# Recognition of an autophagy-related protein by an antibody Fv

The site on this autophagy-related protein from Pentapetalae posed a problem of mixed chemistry. Its strands and helices presented aromatic and aliphatic side chains among lysines and arginines, so a binder had to cover nonpolar surface while leaving nearby charges paired or solvated.

Target sequence: MAKTSFKLQHPLERRQAEASRIREKYPDRIPVIVEKAERSDIPDIDKKKYLVPADLTVGQFVYVVRKRIKLSAEKAIFVFINNTLPPTAALMSAIYEENKDQDGFLYMTYSGENTFGSH

Starting Fv: VH: QITLKESGPTLVKPTQTLTLTCTFSGFSLSTSMIAGSWIRQPPGKALEWLASIFDEGYKSYNPSLKSRLTVTKDTSKNQVVLTMTNMDPVDTATYYCARQDKSHLDYWGQGTLVTVSS VL: DIQMTQSPSSLSTSVGDRVTITCRASQDWGIDFAWYQQKPGKAPKLLIYDDTKLQSGVASRFSGSGSGTDFTFTISSLQPEDVATYFCQQDDFLILTFGQGTKLEIK

Predicted structure:
């Protein structure tokens, strides 16, 4: 059982209602869930829910994740969507439209390793 | 000892562009997760954040003022520069620069009052 | 867009009293709070950051706490030098917003 999985802790109907409500209230923001990869030796993030400005790039989003987990400057972080590294120059709005979950959230996972979920 | 000093004009006419420089001493603007930030305060009113520029060069702007603001930095001079276009009398305020450490503003300059008047 | 309400707008109380100031965010997603003290003619001074952490050199009578959208700043025993205006500030994914301020006076 995943200890901290947002989907396991919250029923679909509630996630859908929350994402819909927040998108209506803040249309220029993207609702994002950020979780650590289960086996990564990188610090935990303190909060999972983020309203991300739609005009940020993926690279700028990763910078903020580093800030939140207080990762030292020499250590690497990789942020995944559906086990894939998104292009750093892509806009978060484009990533959201192509990758949002059925509940209306965008799910992103971070790791200290370049390969997420690979065999 | 960390110090911050604002410099620039104290009187600007309506429609002109304001340019302010903040000079930092006692630390480098290349320091990880450090930003140079600009905040203003109209006389007797609340603080209003304007812009930040981070160590890696990422810029963040107050969404309501974004079209009028540009922030840049020169790491070799340890300076951050704010440009604000189309000044109006309602923009009369004390303008502060500050050091931003991740999410909070731990060191502030003394501020400079900028008056926008004919 | 993202909004924050600080209350009260002014407060008058006695030396030694407990002071409580509250900020309410319009949402509770991934925000951080800080608290600043500003005396007339001076730049703001950071007191509390990361919701609850006391800035170095700041007296222990100052504290911060928060739950959900409600964040509270407390002075456990008001001193004469604490007369000032107090501001909360949130960091909402690189967008900083200040509360409107609370002017604190002594009766």
């Amino acid at each position: 059982m995943a200890k901290t999985s947002f989907k396991l802790q919250h029923p679909l109907e509630r996630r859908q209602a929350e994402a819909s409500r927040i998108r209506e209230k803040y249309p220029d923001r993207i609702p994002v869930i950020v979780e650590k990869a289960e086996r990564s030796d990188i610090p935990d993030i303190d909060k999972k829910k983020y309203l991300v400005p739609a005009d940020l790039t993926v690279g700028q989003f990763v910078y903020v994740v580093r800030k939140r987990i207080k990762l030292s400057a020499e250590k690497a972080i990789f942020v995944f969507i559906n086990n894939t590294l998104p292009p750093t120059a892509a806009l978060m709005s484009a990533i959201y439209e192509e990758n949002k979950d059925q509940d209306g959230f965008l799910y992103m996972t971070y790791s200290g390793e370049n390969t997420f979920g690979s065999h | 000892q960390i110090t911050l000093k604002e410099s620039g004009p104290t009187l600007v006419k309506p429609t002109q562009t304001l340019t302010l420089t903040c000079t930092f001493s006692g630390f480098s603007l290349s320091t990880s997760m450090i930003a140079g930030s600009w905040i203003r305060q109209p006389p007797g009113k609340a603080l209003e954040w304007l812009a930040s520029i981070f160590d890696e060069g990422y810029k963040s702007y107050n969404p309501s003022l974004k079209s009028r603001l540009t922030v840049t930095k020169d790491t070799s001079k340890n300076q951050v520069v704010l440009t604000m276009t189309n000044m109006d009398p309602v923009d009369t305020a004390t303008y502060y620069c500050a050091r931003q450490d991740k999410s909070h503003l731990d060191y502030w300059g003394q501020g400079t009052l900028v008056t926008v008047s004919s | 867009d993202i909004q924050m309400t600080q209350s009260p707008s002014s407060l008058s109380t006695s030396v030694g009293d407990r002071v409580t100031i509250t900020c309410r965010a319009s949402q509770d997603w991934g925000i951080d709070f800080a608290w600043y003290q500003q005396k007339p003619g001076k730049a703001p001074k950071l007191l509390i950051y990361d919701d609850t952490k006391l800035q170095s050199g700041v007296a222990s009578r100052f504290s911060g706490s928060g739950s959900g959208t409600d964040f509270t700043f407390t002075i456990s025993s008001l001193q004469p030098e604490d007369v000032a205006t107090y501001f909360c500030q949130q960091d909402d994914f690189l967008i900083l917003t200040f509360g409107q301020g609370t002017k604190l006076e002594i009766k």

All structures and binding effects described here were predicted by computation, and none was measured in a laboratory. HC and LC mark the antibody's heavy and light chains, and residues without a chain label belong to the target. Numbering is sequential along each chain.

## The helical face and its basic edge

Round 1 made the substitution HC Phe54→Asn in CDR-H2, where the phenyl ring had rested against Tyr63 on a target helix. It was predicted to stabilize the complex, and the variant became the running best. The asparagine still met Tyr63, while HC Lys102 gained a backbone hydrogen bond to Lys67. A smaller, polar residue may have let the neighboring loops settle more favorably.

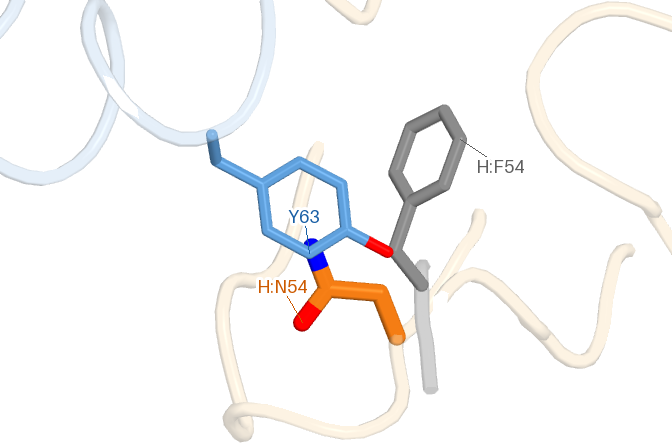
HC Phe54→Asn beside Tyr63, with the old side chain in gray, the new one in orange and target residues in blue. The close-ups each come from a single predicted structure, whose polar contacts are dashed; the text goes by what most predictions agree on, which may be fewer bonds.

In round 2, LC Asp32→Val replaced a CDR-L1 carboxylate that formed a salt bridge with Arg68. Predicted stability was about the same, and the running best stood. Valine lay against the arginine without pairing its charge, suggesting that nonpolar contact could stand in for this salt bridge.

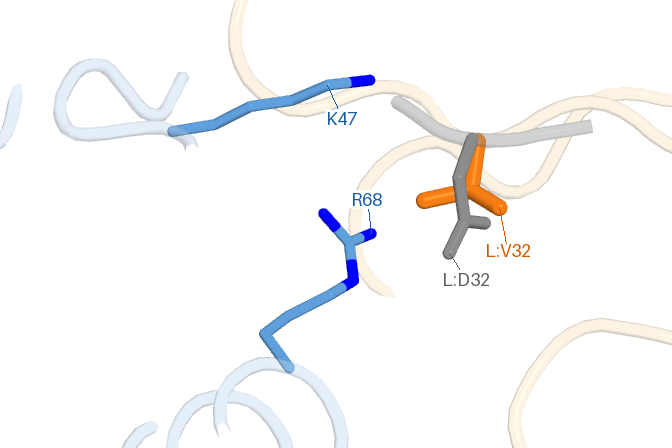
LC Asp32→Val with target Lys47 and Arg68.

Round 3 tried HC Met33→Tyr in CDR-H1, where methionine lay across Tyr63, Arg66 and Lys67. The substitution was predicted to be roughly neutral and was not kept. Tyrosine preserved those contacts and reached Leu71, hydrogen bonding to its backbone, but HC Glu56 lost a salt bridge with Arg66. Gains and losses may have canceled.

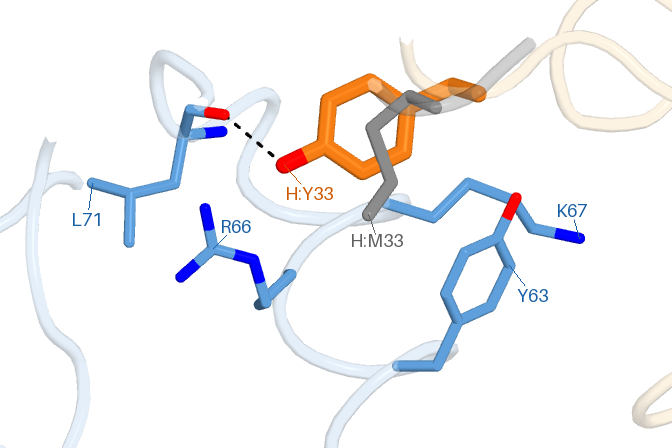
HC Met33→Tyr with target Tyr63, Arg66, Lys67 and Leu71.

## The strand around Leu51 and its surroundings

Round 4 introduced LC Trp29→Leu in CDR-L1. The indole had nestled among Glu18, Ile22, Pro31, Lys49, Tyr50, Leu51 and Phe105. Computed stability hardly changed, and tryptophan was retained. Leucine kept contact only with Leu51, and the loop lost backbone hydrogen bonds to Tyr26, Lys47 and Lys49. The contacts did not explain why so much could be lost without a penalty.

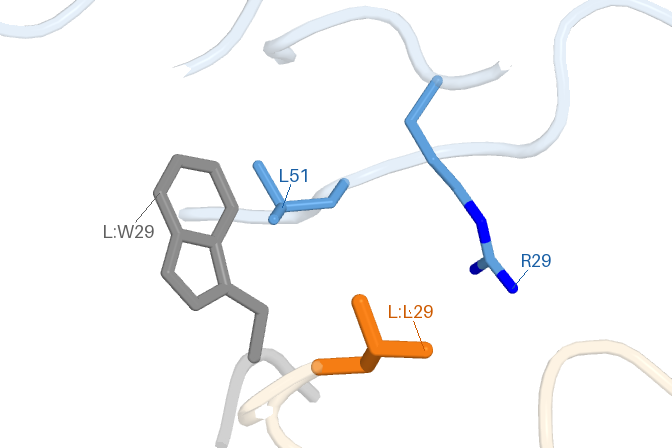
LC Trp29→Leu near target Arg29 and Leu51, with the old binder superimposed on the new pose.

Round 5 combined HC Tyr58→Met with LC Phe93→Asn. The CDR-H2 tyrosine had touched Gly59, Gln60 and Tyr63, while the CDR-L3 phenylalanine had covered Tyr50, Leu51, Val52, Pro53, Leu56, Phe61 and Val64. Together the substitutions were predicted to stabilize the complex, and both joined HC Asn54 in the running best.

Methionine stayed against Gln60 and Tyr63. Asparagine gave up most of the ring's hydrophobic contacts, but still touched Pro53 and formed a hydrogen bond to the Leu51 backbone. Satisfying a polar group on the strand was a plausible benefit, although neither substitution was tested alone.

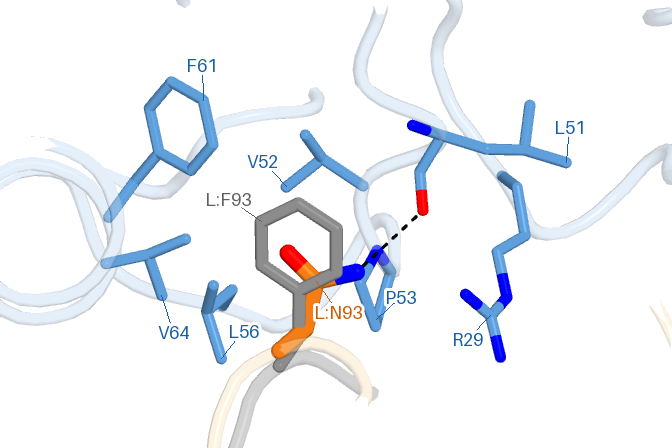
LC Phe93→Asn with target Arg29, Leu51, Val52, Pro53, Leu56, Phe61 and Val64.

## The polar rim at Lys47, Gln60 and Lys67

Round 6 paired HC Gln100→Glu in CDR-H3 with LC Asp51→Glu in CDR-L2. The glutamine had only grazed Lys67, whereas the aspartate had formed a salt bridge with Lys47. The pair left predicted stability essentially unchanged and was set aside. HC Glu100 gained a salt bridge to Lys67 as the longer LC Glu51 lost the one to Lys47, possibly an even trade.

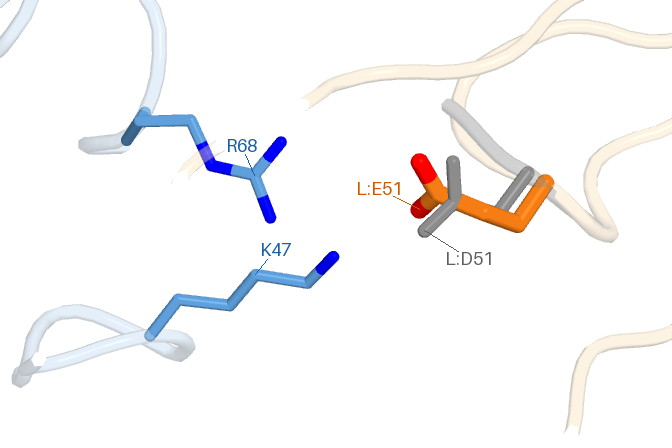
LC Asp51→Glu with target Lys47 and Arg68.

HC Lys59→Ala, in round 7, shortened a CDR-H2 side chain at the fringe of Gln60. It was predicted neither to stabilize nor to destabilize the complex, so lysine stayed. Alanine was just as marginal a neighbor of Gln60, consistent with a position that contributed little.

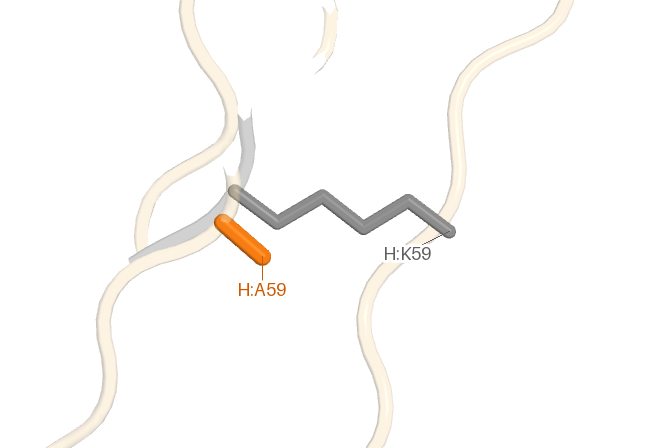
HC Lys59→Ala, with no target residue near enough to be drawn.

## The pocket between Ile22 and Leu51

Round 8 brought together LC Trp29→Tyr and LC Asn93→Glu. Tryptophan had occupied the pocket lined by Ile22, Pro31, Leu51 and Phe105, and asparagine had bonded to the Leu51 backbone. This combination was predicted to destabilize the complex and was dropped. Tyrosine kept most of the pocket contacts and hydrogen bonded to Glu18, though it no longer reached Pro31. Glutamate touched Pro53 but lost the backbone bond. This round alone could not apportion the penalty.

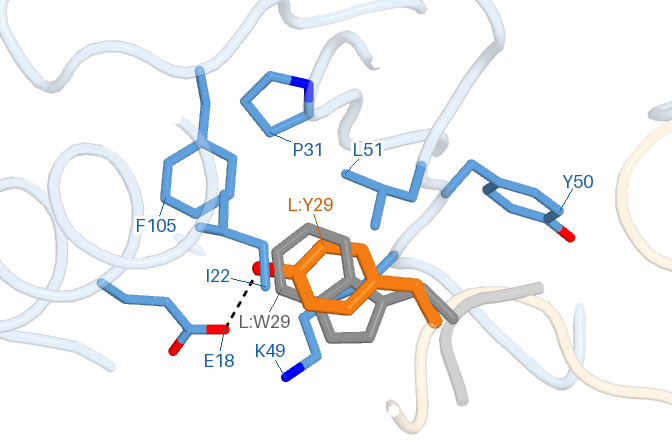
LC Trp29→Tyr among target Glu18, Ile22, Pro31, Lys49, Tyr50, Leu51 and Phe105.

Round 9 replaced the same pocket-filling indole through LC Trp29→His. The complex was predicted to be destabilized, and the running best was unchanged. Histidine made only glancing contact with Lys49, Tyr50 and Leu51. Because leucine had been tolerated with little contact, albeit in an earlier background, size alone was an unlikely explanation. The more polar imidazole may have been poorly repaid for shedding water.

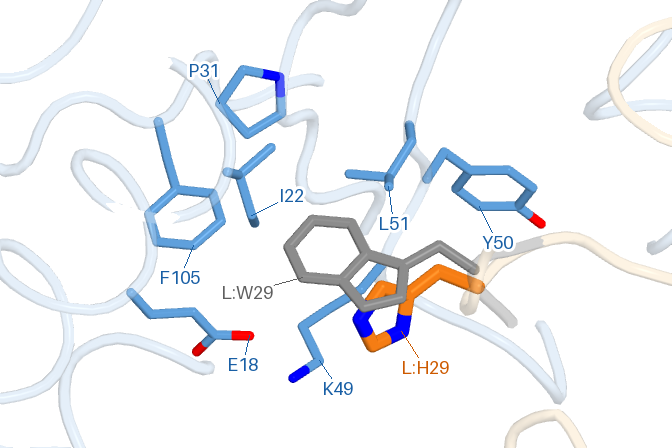
LC Trp29→His among target Glu18, Ile22, Pro31, Lys49, Tyr50, Leu51 and Phe105.

In round 10, LC Trp29→Tyr was made alone, again removing the indole from between Ile22 and Leu51. Predicted stability was close to that of the running best, which kept its tryptophan. The phenol once more retained most pocket contacts and bonded to Glu18. This pointed to LC Asn93→Glu as the liability in round 8, perhaps because a carboxylate cannot donate a hydrogen bond as an amide can.

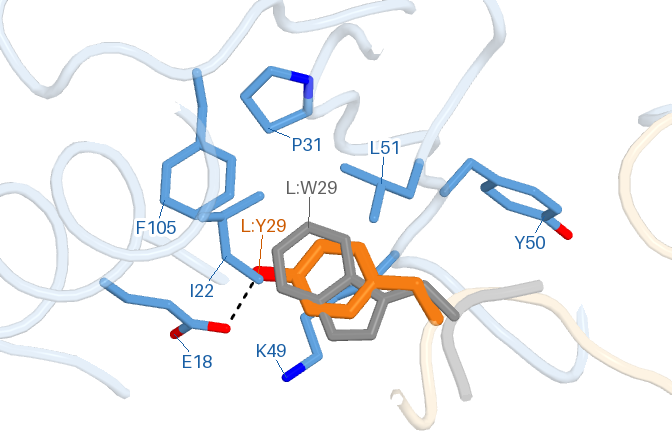
LC Trp29→Tyr with target Glu18, Ile22, Pro31, Lys49, Tyr50, Leu51 and Phe105.

## The light chain against Arg29, Arg68 and Val64

Round 11 made LC Asp32→Phe and LC Asp92→Thr, replacing the salt-bridge partners of Arg68 and Arg29, respectively. The pair was predicted to destabilize the complex and was not carried forward. Phenylalanine leaned on Arg68, while threonine scarcely reached Arg29. Since valine had been tolerated at LC position 32, the lost Arg29 bridge was a reasonable suspect, but the bulky ring or the combined loss of charge could also have been responsible.

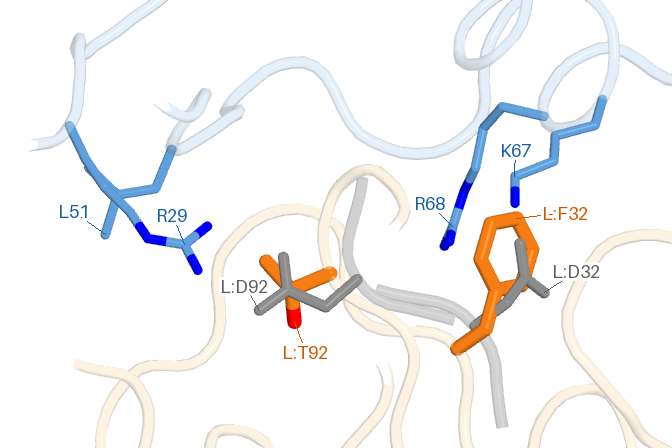
LC Asp32→Phe and LC Asp92→Thr with target Arg29, Leu51, Lys67 and Arg68.

Round 12 coupled LC Asp32→Gly, at the Arg68 salt bridge, with LC Leu94→Phe in CDR-L3, where leucine sat against Gln60, Tyr63 and Val64. Destabilization was predicted, and neither was kept. Glycine left Arg68 almost untouched. Phenylalanine extended to Leu56 and Lys67, but HC Met58 lost contact with Tyr63 and LC Trp29 with Glu18. The larger ring may have disturbed the fit, or glycine may have loosened CDR-L1.

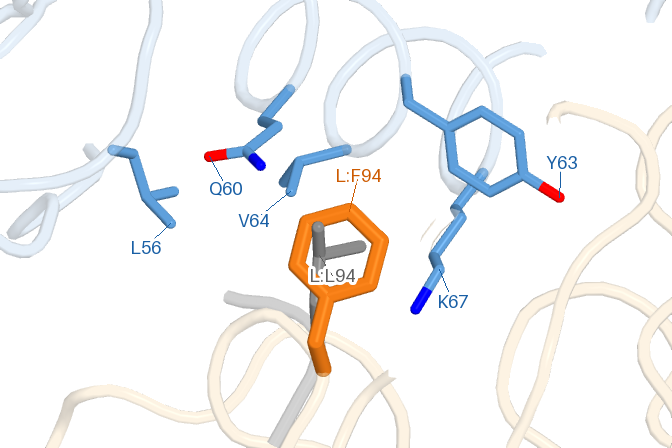
LC Leu94→Phe with target Leu56, Gln60, Tyr63, Val64 and Lys67.

## The helix end and the loop through Ala73

Round 13 tested HC Met33→Phe with LC Lys53→Asp. Methionine had spanned Tyr63, Arg66 and Lys67, and the CDR-L2 lysine had stood near the like charge of Lys70. No appreciable change in stability was predicted, so the running best remained. Phenylalanine met the same residues as methionine. Aspartate removed the apparent repulsion but hardly engaged Lys70, suggesting a peripheral charge pair screened by water.

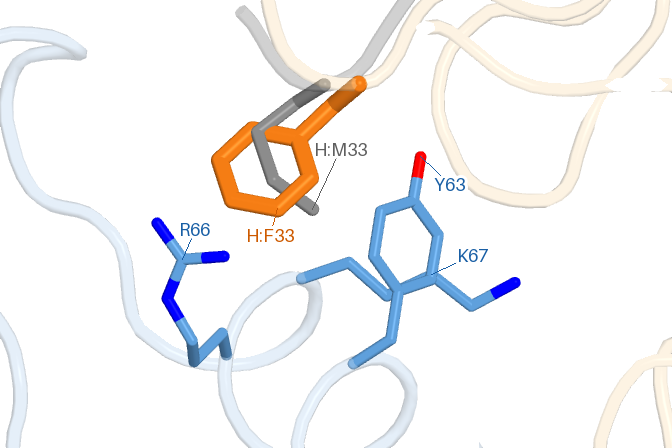
HC Met33→Phe with target Tyr63, Arg66 and Lys67.

HC Ser32→Pro and HC Ser60→Ala came in round 14. The first serine had hydrogen bonded to the Ala73 backbone, while the second had no persistent target partner. The pair was predicted to be neutral and was not adopted. Proline lost the bond but touched Ala73 and Glu74, which may have compensated, and alanine remained off the interface.

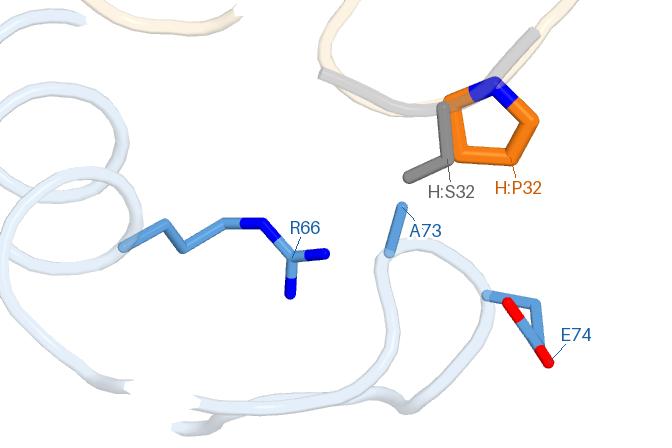
HC Ser32→Pro with target Arg66, Ala73 and Glu74.

Round 15 joined HC Lys102→Gly to LC Asp32→Val. The CDR-H3 lysine had lain alongside Lys67, and the aspartate had paired with Arg68. Modelled stability stayed level, leaving the running best in place. Glycine largely withdrew from Lys67, while valine again rested on Arg68. Neither original side chain appeared essential.

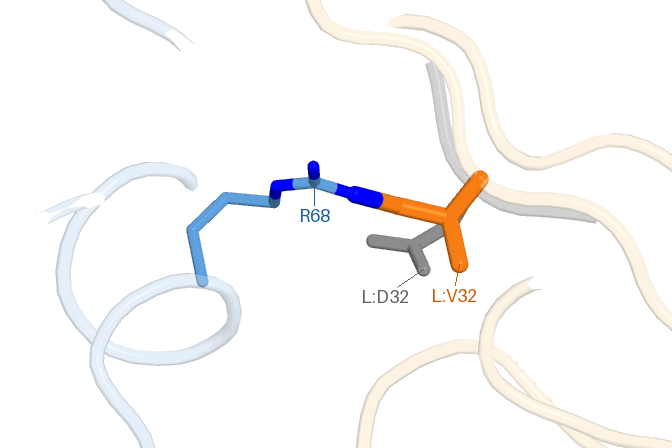
LC Asp32→Val beside target Arg68.

## The periphery of the heavy-chain loops

In round 16, HC His104→Tyr altered a CDR-H3 residue with no lasting target contact. It had little predicted effect on stability and was not retained. Tyrosine also found no partner on the target, which probably explained the indifference.

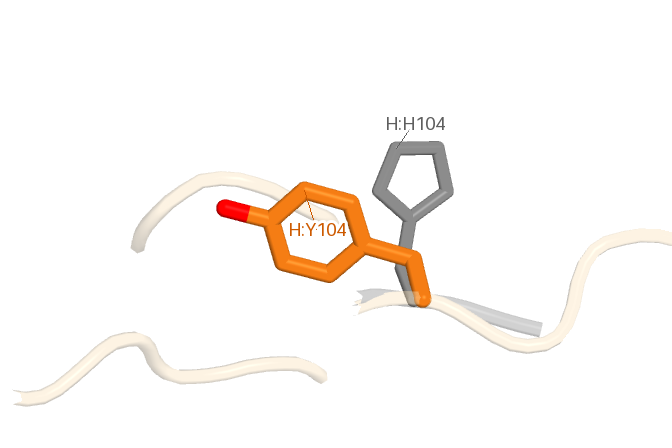
HC His104→Tyr, with no target residue close enough to be shown.

Round 17 combined HC Ser32→Ala, at the hydrogen bond to Ala73, with HC Leu105→Phe, at a CDR-H3 position that did not steadily engage the target. The complex was predicted to be about as stable as before, and neither substitution was taken up. Alanine touched Ala73 without the bond, and phenylalanine gained no contact. As in round 14, the serine hydroxyl seemed dispensable.

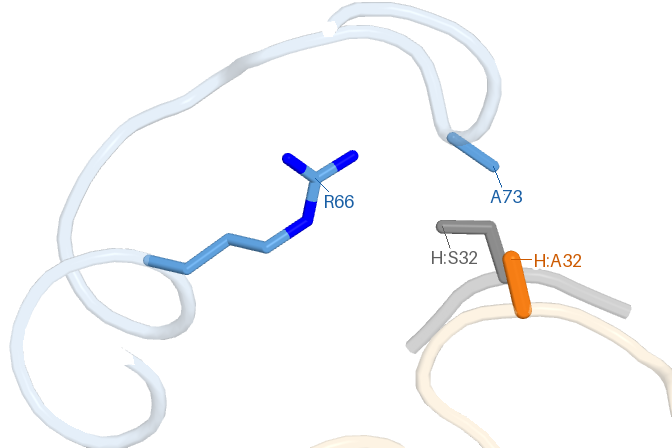
HC Ser32→Ala with target Arg66 and Ala73.

## The interface as a whole

The best design overall came from round 5 and carried HC Phe54→Asn, HC Tyr58→Met and LC Phe93→Asn. Together these were predicted to stabilize the complex greatly relative to the start.

Final Fv: VH: QITLKESGPTLVKPTQTLTLTCTFSGFSLSTSMIAGSWIRQPPGKALEWLASINDEGMKSYNPSLKSRLTVTKDTSKNQVVLTMTNMDPVDTATYYCARQDKSHLDYWGQGTLVTVSS VL: DIQMTQSPSSLSTSVGDRVTITCRASQDWGIDFAWYQQKPGKAPKLLIYDDTKLQSGVASRFSGSGSGTDFTFTISSLQPEDVATYFCQQDDNLILTFGQGTKLEIK

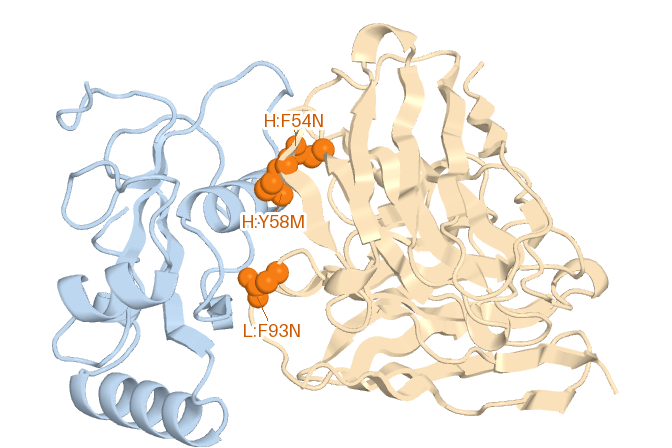
The whole final complex, with the target in pale blue, the binder in pale orange and side chains that differ from the start as orange spheres.

The predictions favored a light chain that met the target strand with both hydrogen bonds and nonpolar surface. LC Gly30 paired backbone to backbone with Lys49, and the small neutral amide of LC Asn93 bonded to the Leu51 backbone. Tryptophan or tyrosine at LC position 29 filled the adjoining pocket, although leucine was tolerated in an earlier background. Along the helix, the favored design set nonaromatic side chains against Tyr63: HC Asn54, HC Met58 and LC Leu94. HC position 33 accepted methionine or an aromatic ring.

Around these contacts, LC Asp32, LC Asp51, LC Asp91 and LC Asp92 paired with Arg68, Lys47, Lys67 and Arg29, respectively. The Arg68 bridge was replaceable by valine, the case for LC Asp92 rested on a double substitution, and LC Asp91 was never varied.

The predictions argued against histidine at LC position 29 and glutamate at LC position 93. They also disfavored LC Phe32 together with LC Thr92, and LC Gly32 together with LC Phe94. Added aromatic bulk brought no computed gain, and the preferred binder combined modest side chains on the helix, an amide at the strand and acidic partners for the basic rim.